Substitutions in a minibinder against a YchJ-like protein

The target is a YchJ-like middle NTF2-like domain-containing protein from Pseudomonadota, with the sequence: MAEPCICGHKKPFNKCCGRFLTAGLLAKTPEQLMRSRYSAYALGGYGDYLLATWFAATAGPLTAEALSEKTVDWVRLEVLSSEQTDDKATIAFNAFYREPDHSVLQRMHEISVFQRTAGRWLYVGGEVSAPIV

The starting design is a helical minibinder of 92 residues: SFSRKLLRDFIIRLSYRLYELANSPLVKSKQDAAAVASFKDEAVKLYKKYIDNSDKFLEELREFLERVKKKASPEVAEELQKILEDTIKAYQ

The site spans helices, strands and loops of the target. It includes a nonpolar patch around Trp54, Pro61 and Leu62, a cluster formed by Val72, Trp74 and Tyr97, and a strand running from Tyr123 to Ser129 that carries the acidic Glu127. The binder meets this surface mainly through its first helix. Every substitution is made in the binder, and each variant is built on and compared with the current lead, the best design up to that point. All structures and outcomes come from computational prediction rather than measurement, and real binding may differ.

(1) The interaction between the target and the p.Tyr16Leu variant is predicted to suffer. Binder Tyr16, in helix 1, rests against target Thr58, Val124 and Gly125, whereas the leucine variant cannot be placed reliably on the target. Glycine leaves a strand's backbone exposed, and a flat ring probably covers such a surface better than a branched side chain does. The starting design remains the lead.

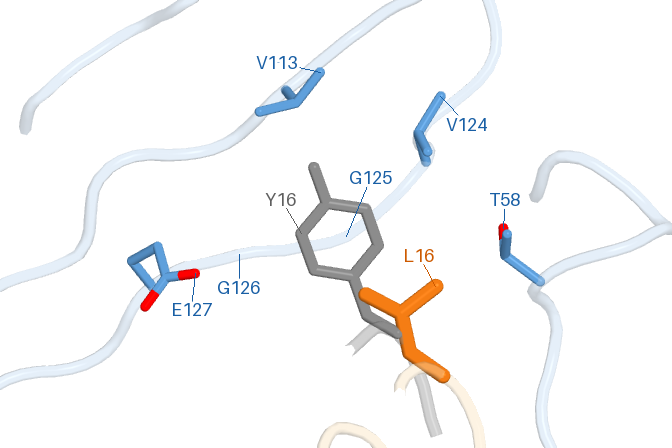
Binder p.Tyr16Leu near target Thr58, Val124 and Gly125, with the old side chain in gray, the new one in orange and target residues in blue. In every panel, a dashed line is a polar contact in that particular model; the text counts only contacts that most of the models share.

(2) For p.Ile11Arg/p.Ile12Phe, the computed verdict is that binding worsens. In the current lead, these helix 1 isoleucines cover the target's nonpolar patch, Ile11 meeting Pro61 and Ile12 meeting Trp54 and Leu62. The variant has no dependable bound arrangement. Either the added charge or the bulkier ring could be responsible, and neither is kept.

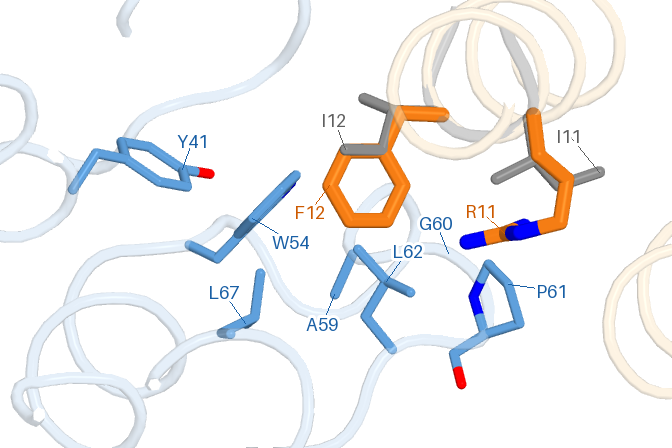
The p.Ile11Arg/p.Ile12Phe variant laid onto the earlier design's pose, near target Trp54, Pro61 and Leu62.

(3) Computed against the current lead, p.Val44Asp is strongly positive for binding. This helix 2 position touches target Pro61 with either side chain. Elsewhere, binder Lys48 gains contact with Pro61, and binder Arg8 meets target Tyr41 while losing its hydrogen bond to the Ala66 backbone. Aspartate might orient Lys48, one helical turn away, but the contacts do not readily explain so large a gain. The variant becomes the current lead.

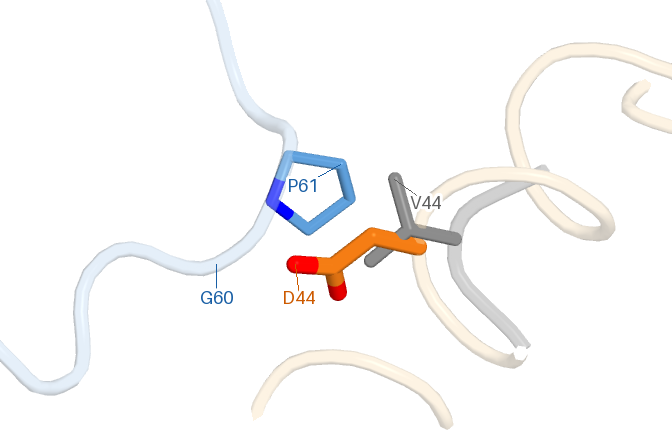
Binder p.Val44Asp beside target Gly60 and Pro61.

(4) With p.Asp9Leu, predicted binding deteriorates relative to the current lead. Asp9 in helix 1 only grazes target Met108 and Val128, while leucine settles against Val128. Binder Arg8 regains its bond to target Ala66, and binder Arg17 pairs with Glu127. However, the binder loses hydrogen bonds from Ser3 to target Glu99 and from Arg13 to the Val128 backbone, along with the Arg8 contact on Tyr41. These losses may outweigh the new packing, and the lead keeps Asp9.

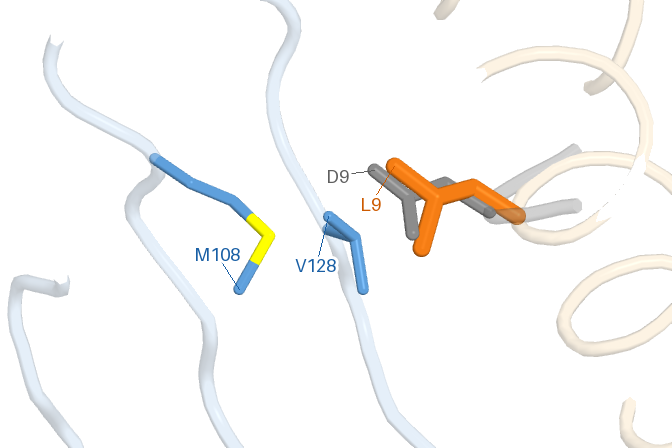
Binder p.Asp9Leu facing target Met108 and Val128.

(5) The modelled interaction between the target and the p.Arg13Lys variant is essentially unaffected. Arg13, in helix 1, forms a salt bridge with target Glu127 and a hydrogen bond to the Val128 backbone. Lysine preserves only the salt bridge, which suggests that the positive charge matters more than that particular hydrogen bond. The lead retains arginine.

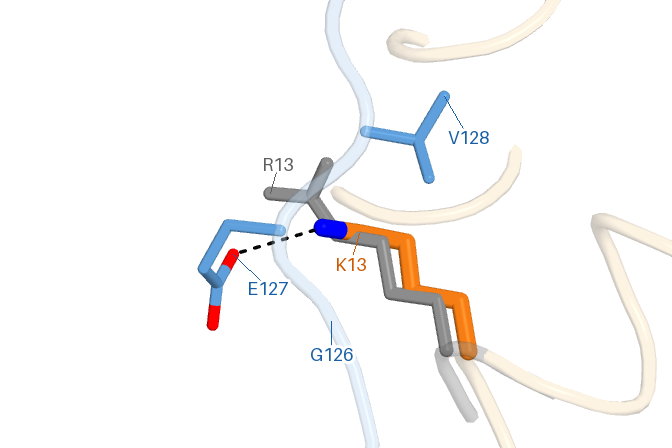
Binder p.Arg13Lys alongside target Gly126, Glu127 and Val128.

(6) The verdict on p.Arg17Leu/p.Lys40Tyr is that predicted binding worsens greatly. Arg17 in helix 1 lies at the fringe of target Glu127, and leucine makes no lasting contact. In helix 2, Tyr40 hydrogen-bonds to the backbone of target Ala57 and Gly60, which lysine only brushes. Binder Arg13 also loses its bond to the Val128 backbone. Removing a positive charge near Glu127 may contribute, but the effects cannot be separated, and the pair is set aside.

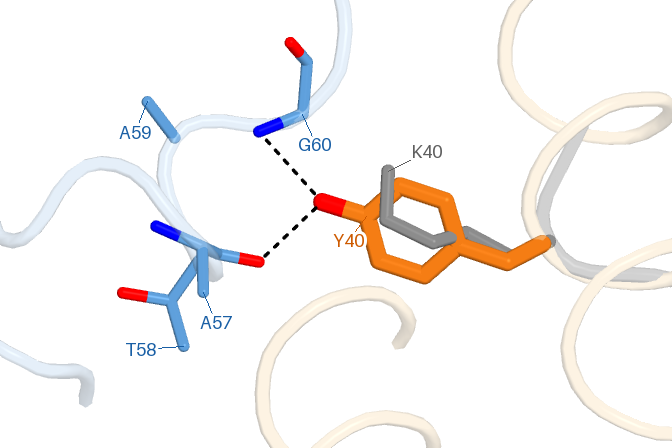
Binder p.Lys40Tyr near the target segment from Ala57 to Gly60.

(7) Compared with the current lead, p.Lys5Phe is computed to be positive for binding. Lys5 in helix 1 lies against target Val72, Trp74 and Tyr97, and phenylalanine keeps these partners while adding Thr71. A wholly nonpolar ring plausibly suits this aromatic cluster better than a charged chain. Binder Arg8 trades target Tyr41 for the Ala66 backbone, while binder Arg13 gains a salt bridge with Glu110 and moves its backbone hydrogen bond from Val128 to Gly126. Phe5 is carried forward with Asp44.

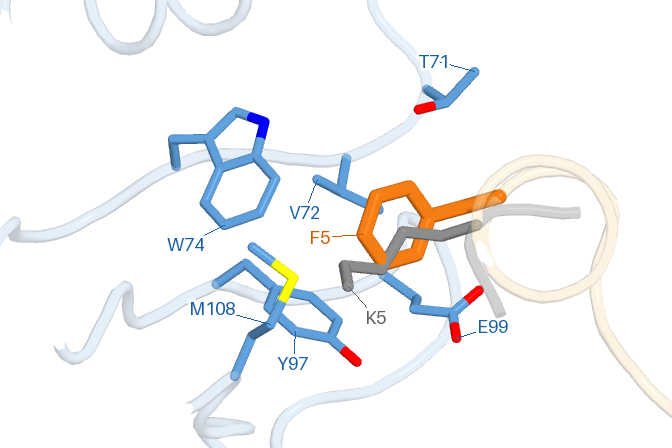
Binder p.Lys5Phe among target Thr71, Val72, Trp74 and Tyr97.

(8) With p.Arg4Ser/p.Tyr16Ile, expected binding deteriorates sharply. In the lead's first helix, Arg4 forms a salt bridge with target Glu69, and Tyr16 covers target Val124, Gly125 and Gly126. No trustworthy complex emerges for the variant, which is dropped. The result agrees with that for leucine at position 16, although removal of the salt bridge may share the blame.

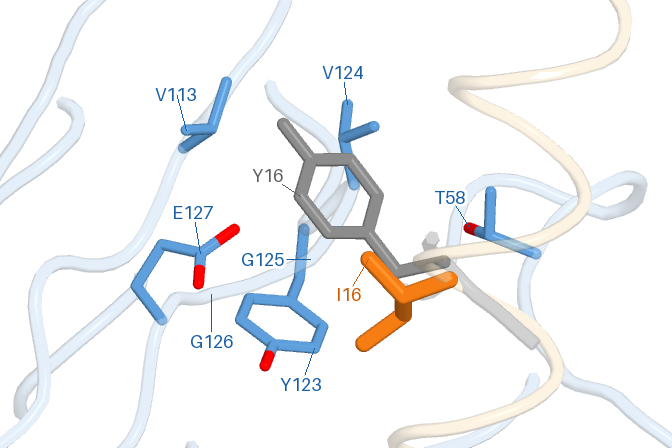
Binder p.Tyr16Ile over target Val124, Gly125 and Gly126.

(9) The interaction between the target and the p.Leu6Tyr variant is predicted to be about the same. Leu6 in helix 1 makes only marginal contact with target Tyr97 and Glu99. Tyrosine packs against both and against Pro131, and hydrogen-bonds to Tyr97, Glu99 and Gln106. Binder Ser3, however, loses its own bond to Glu99. That loss and the cost of stripping water from polar groups may cancel the gains. Leu6 stays.

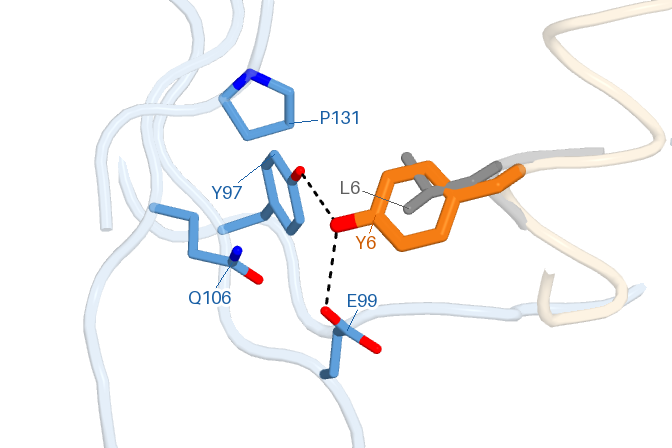
Binder p.Leu6Tyr with target Tyr97, Glu99, Gln106 and Pro131.

(10) For p.Lys40Asn, the modelled verdict is that binding holds steady. Lys40 in helix 2 scarcely reaches target Ala57 and Gly60, and asparagine has no persistent partner on the target. The lysine therefore seems to contribute little, so its removal alone is unlikely to explain variant 6. The lead is unchanged.

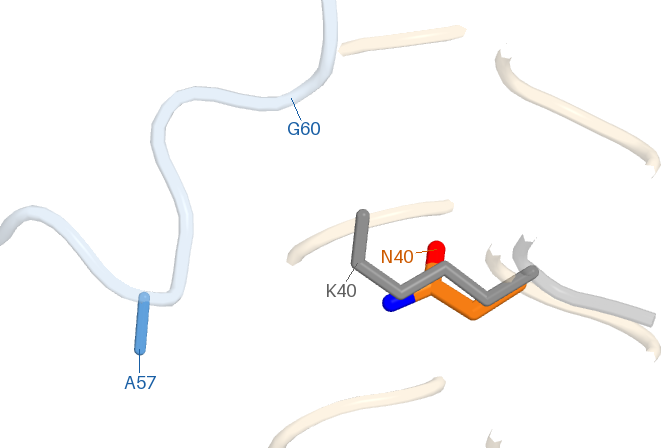
Binder p.Lys40Asn near target Ala57 and Gly60.

(11) Computed against the current lead, p.Arg13Ile/p.Tyr16Arg is strongly negative for binding. In the lead, Arg13 pairs with target Glu110, bonds to the Gly126 backbone and leans on Val128, while Tyr16 covers the adjoining stretch of strand. The variant cannot be positioned with confidence and is discarded. A charge one turn along helix 1 apparently cannot make up for losing both original side chains.

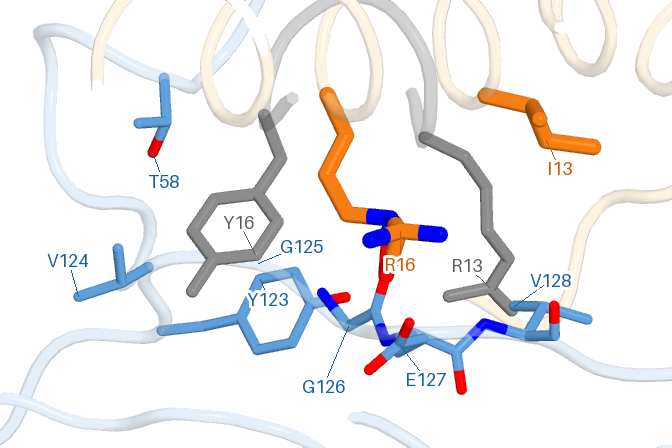
Binder p.Arg13Ile/p.Tyr16Arg along target residues Tyr123 to Val128.

(12) With p.Ser3Lys/p.Arg8Trp, predicted binding deteriorates. Ser3, in the loop before helix 1, hydrogen-bonds to target Glu99, whereas lysine finds no stable partner. Arg8 touches target Leu62 and bonds to Thr71 and the Ala66 backbone. Tryptophan packs against Tyr41, Leu62 and Leu67 without those bonds, and binder Phe5 loses contact with Thr71. The extra packing seems not to repay the lost polar interactions, and neither substitution is kept.

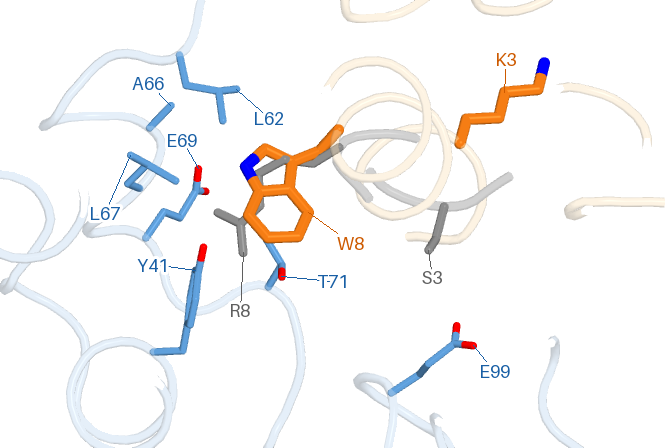
Binder p.Ser3Lys/p.Arg8Trp with target Tyr41, Leu62, Ala66, Leu67, Thr71 and Glu99.

(13) The interaction between the target and the p.Phe5Leu/p.Val68Ile variant is expected to suffer. Leu5 retains target Val72, Trp74 and Tyr97 but exchanges Thr71 for Met108. Binder Arg8 swaps its Ala66 bond for contact with Tyr41, and binder Tyr16 loses Gly126. Position 68, in helix 3, has no sustained target contact in either form. Loss of the ring is thus the likelier cause, although an effect within the binder cannot be excluded. The lead stands.

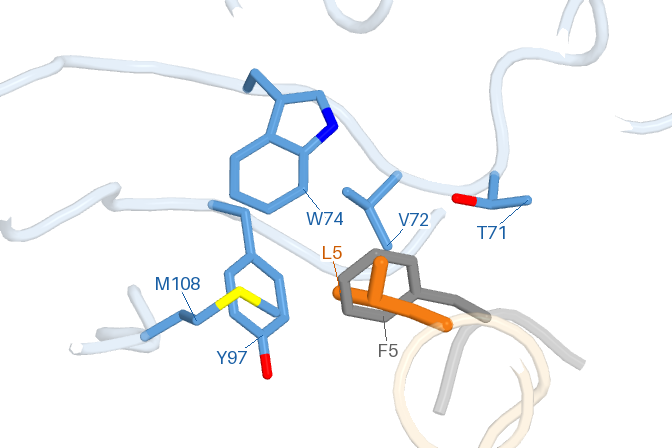
Binder p.Phe5Leu among target Thr71, Val72, Trp74, Tyr97 and Met108.

(14) The computed verdict on p.Phe5Tyr is that binding worsens. Tyrosine keeps contact with target Thr71 but loses Val72, Trp74 and Tyr97. Since the side chains differ only by a hydroxyl, the cluster probably cannot accommodate the added length or polarity at the tip of the ring. Phe5 is retained.

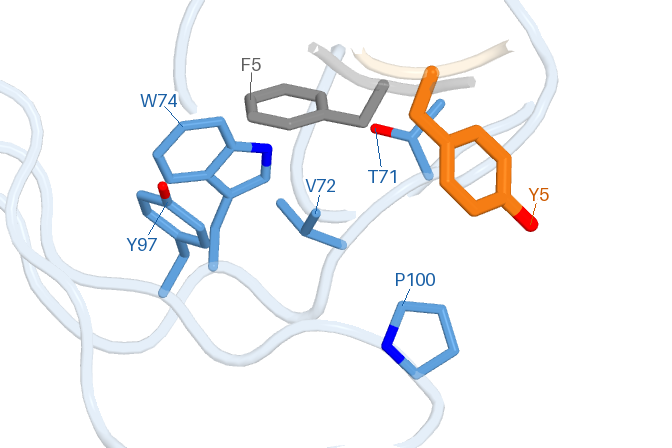
Binder p.Phe5Tyr near target Thr71, Val72, Trp74 and Tyr97.

(15) Set against the current lead, p.Tyr19Asp is strongly negative for predicted binding. Tyr19, further along helix 1, lies on the target loop bearing Phe55, Ala57 and Thr58. With aspartate, no reliable binding mode is found. A short, charged side chain is presumably unable to replace a broad ring on this largely nonpolar surface, and the lead keeps tyrosine.

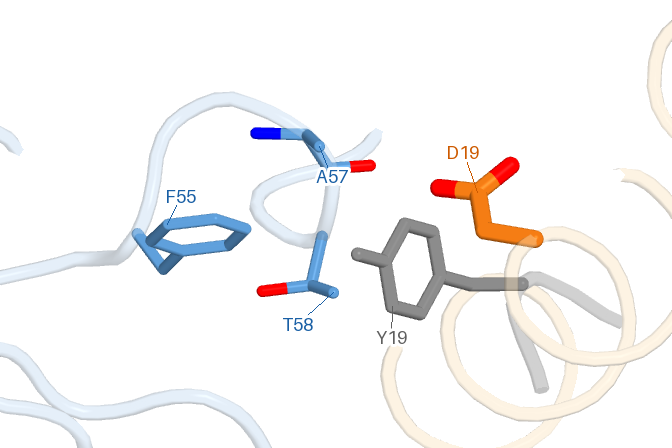
Binder p.Tyr19Asp facing target Phe55, Ala57 and Thr58.

(16) With p.Arg13Gly, modelled binding deteriorates severely. Glycine retains none of the arginine's contacts with target Glu110, Gly126 and Val128, and the binder shifts on the site. Its Ser3 parts from target Glu99, and its Phe5 from Val72 and Trp74. A long, basic side chain here appears to hold helix 1 in register, and glycine may also destabilize the helix itself. Arg13 stays.

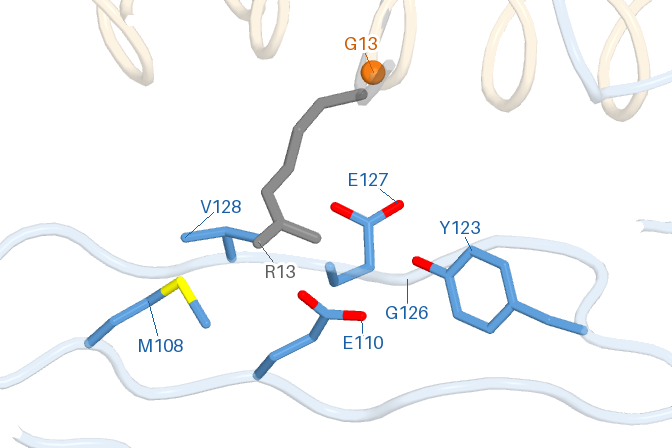
Binder p.Arg13Gly near target Glu110, Gly126, Glu127 and Val128.

(17) The interaction between the target and the p.Asp9Leu/p.Tyr91Met variant is predicted to benefit. In the current lead, Asp9 only skims target Met108, and Tyr91 in helix 4 has no consistent contact. Leu9 now packs against target Met108 and Val128, and Met91 joins it on Val128. Binder Arg13 returns from Glu110 and Gly126 to Glu127 and the Val128 backbone, while binder Arg8 moves from Leu62 to Leu67. Because p.Asp9Leu alone fares worse in variant 4, its effect may depend on Met91 or Phe5, or methionine may supply the gain. Both substitutions are carried forward.

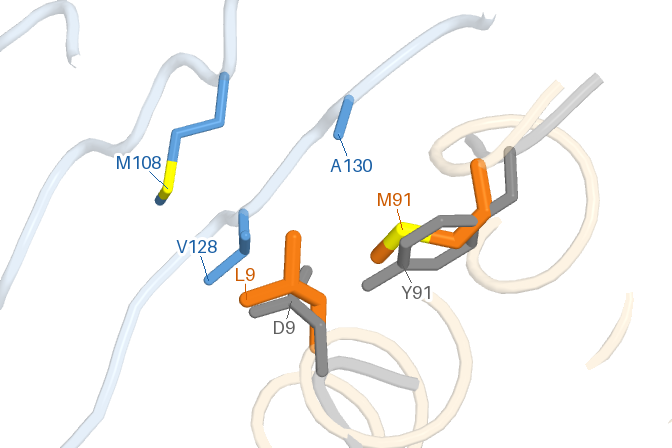
Binder p.Asp9Leu/p.Tyr91Met around target Met108, Val128 and Ala130.

The best design overall is variant 17, which carries p.Lys5Phe/p.Asp9Leu/p.Val44Asp/p.Tyr91Met. Its interface is modelled with confidence, and its predicted binding is far better than that of the starting design.

Its sequence is: SFSRFLLRLFIIRLSYRLYELANSPLVKSKQDAAAVASFKDEADKLYKKYIDNSDKFLEELREFLERVKKKASPEVAEELQKILEDTIKAMQ

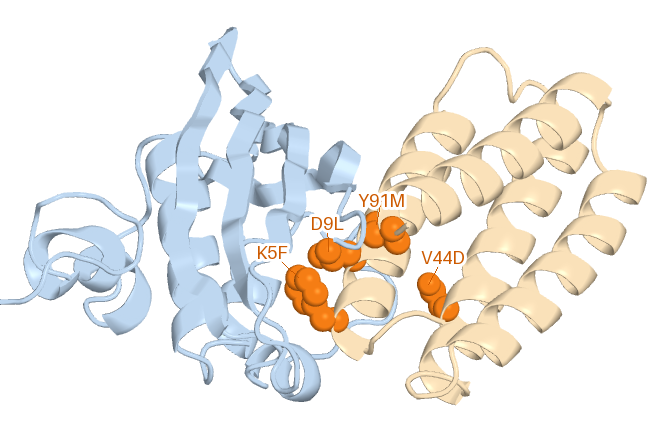
The whole final complex, with the target in pale blue, the binder in pale orange and the side chains that differ from the start as orange spheres.

Taken together, the predictions favor a binder whose first helix presents aromatic rings to separate parts of the target: Phe5 to the Trp74 and Tyr97 cluster, Tyr16 to the strand around Gly125, and Tyr19 to the Phe55 loop. Position 13 calls for a long, positive side chain near target Glu127, with arginine and lysine about equal where compared. The predictions also support keeping binder Ile11 and Ile12 on the nonpolar patch, and binder Ser3, Arg4, Arg8 and Arg17 as polar partners, although this evidence comes only from paired substitutions.

Beyond that core, the predictions favor aspartate over valine at binder position 44, beside target Pro61, for reasons the contacts leave unclear. They also favor Leu9 together with Met91 around target Val128. Tyrosine at binder position 6 and asparagine at 40 are tolerated without evident benefit. The changes they disfavor are a branched aliphatic residue at 16, aspartate at 19, glycine at 13, and a charge or hydroxyl at 5. More generally, new contacts that come at the expense of established hydrogen bonds are no assurance of better predicted binding.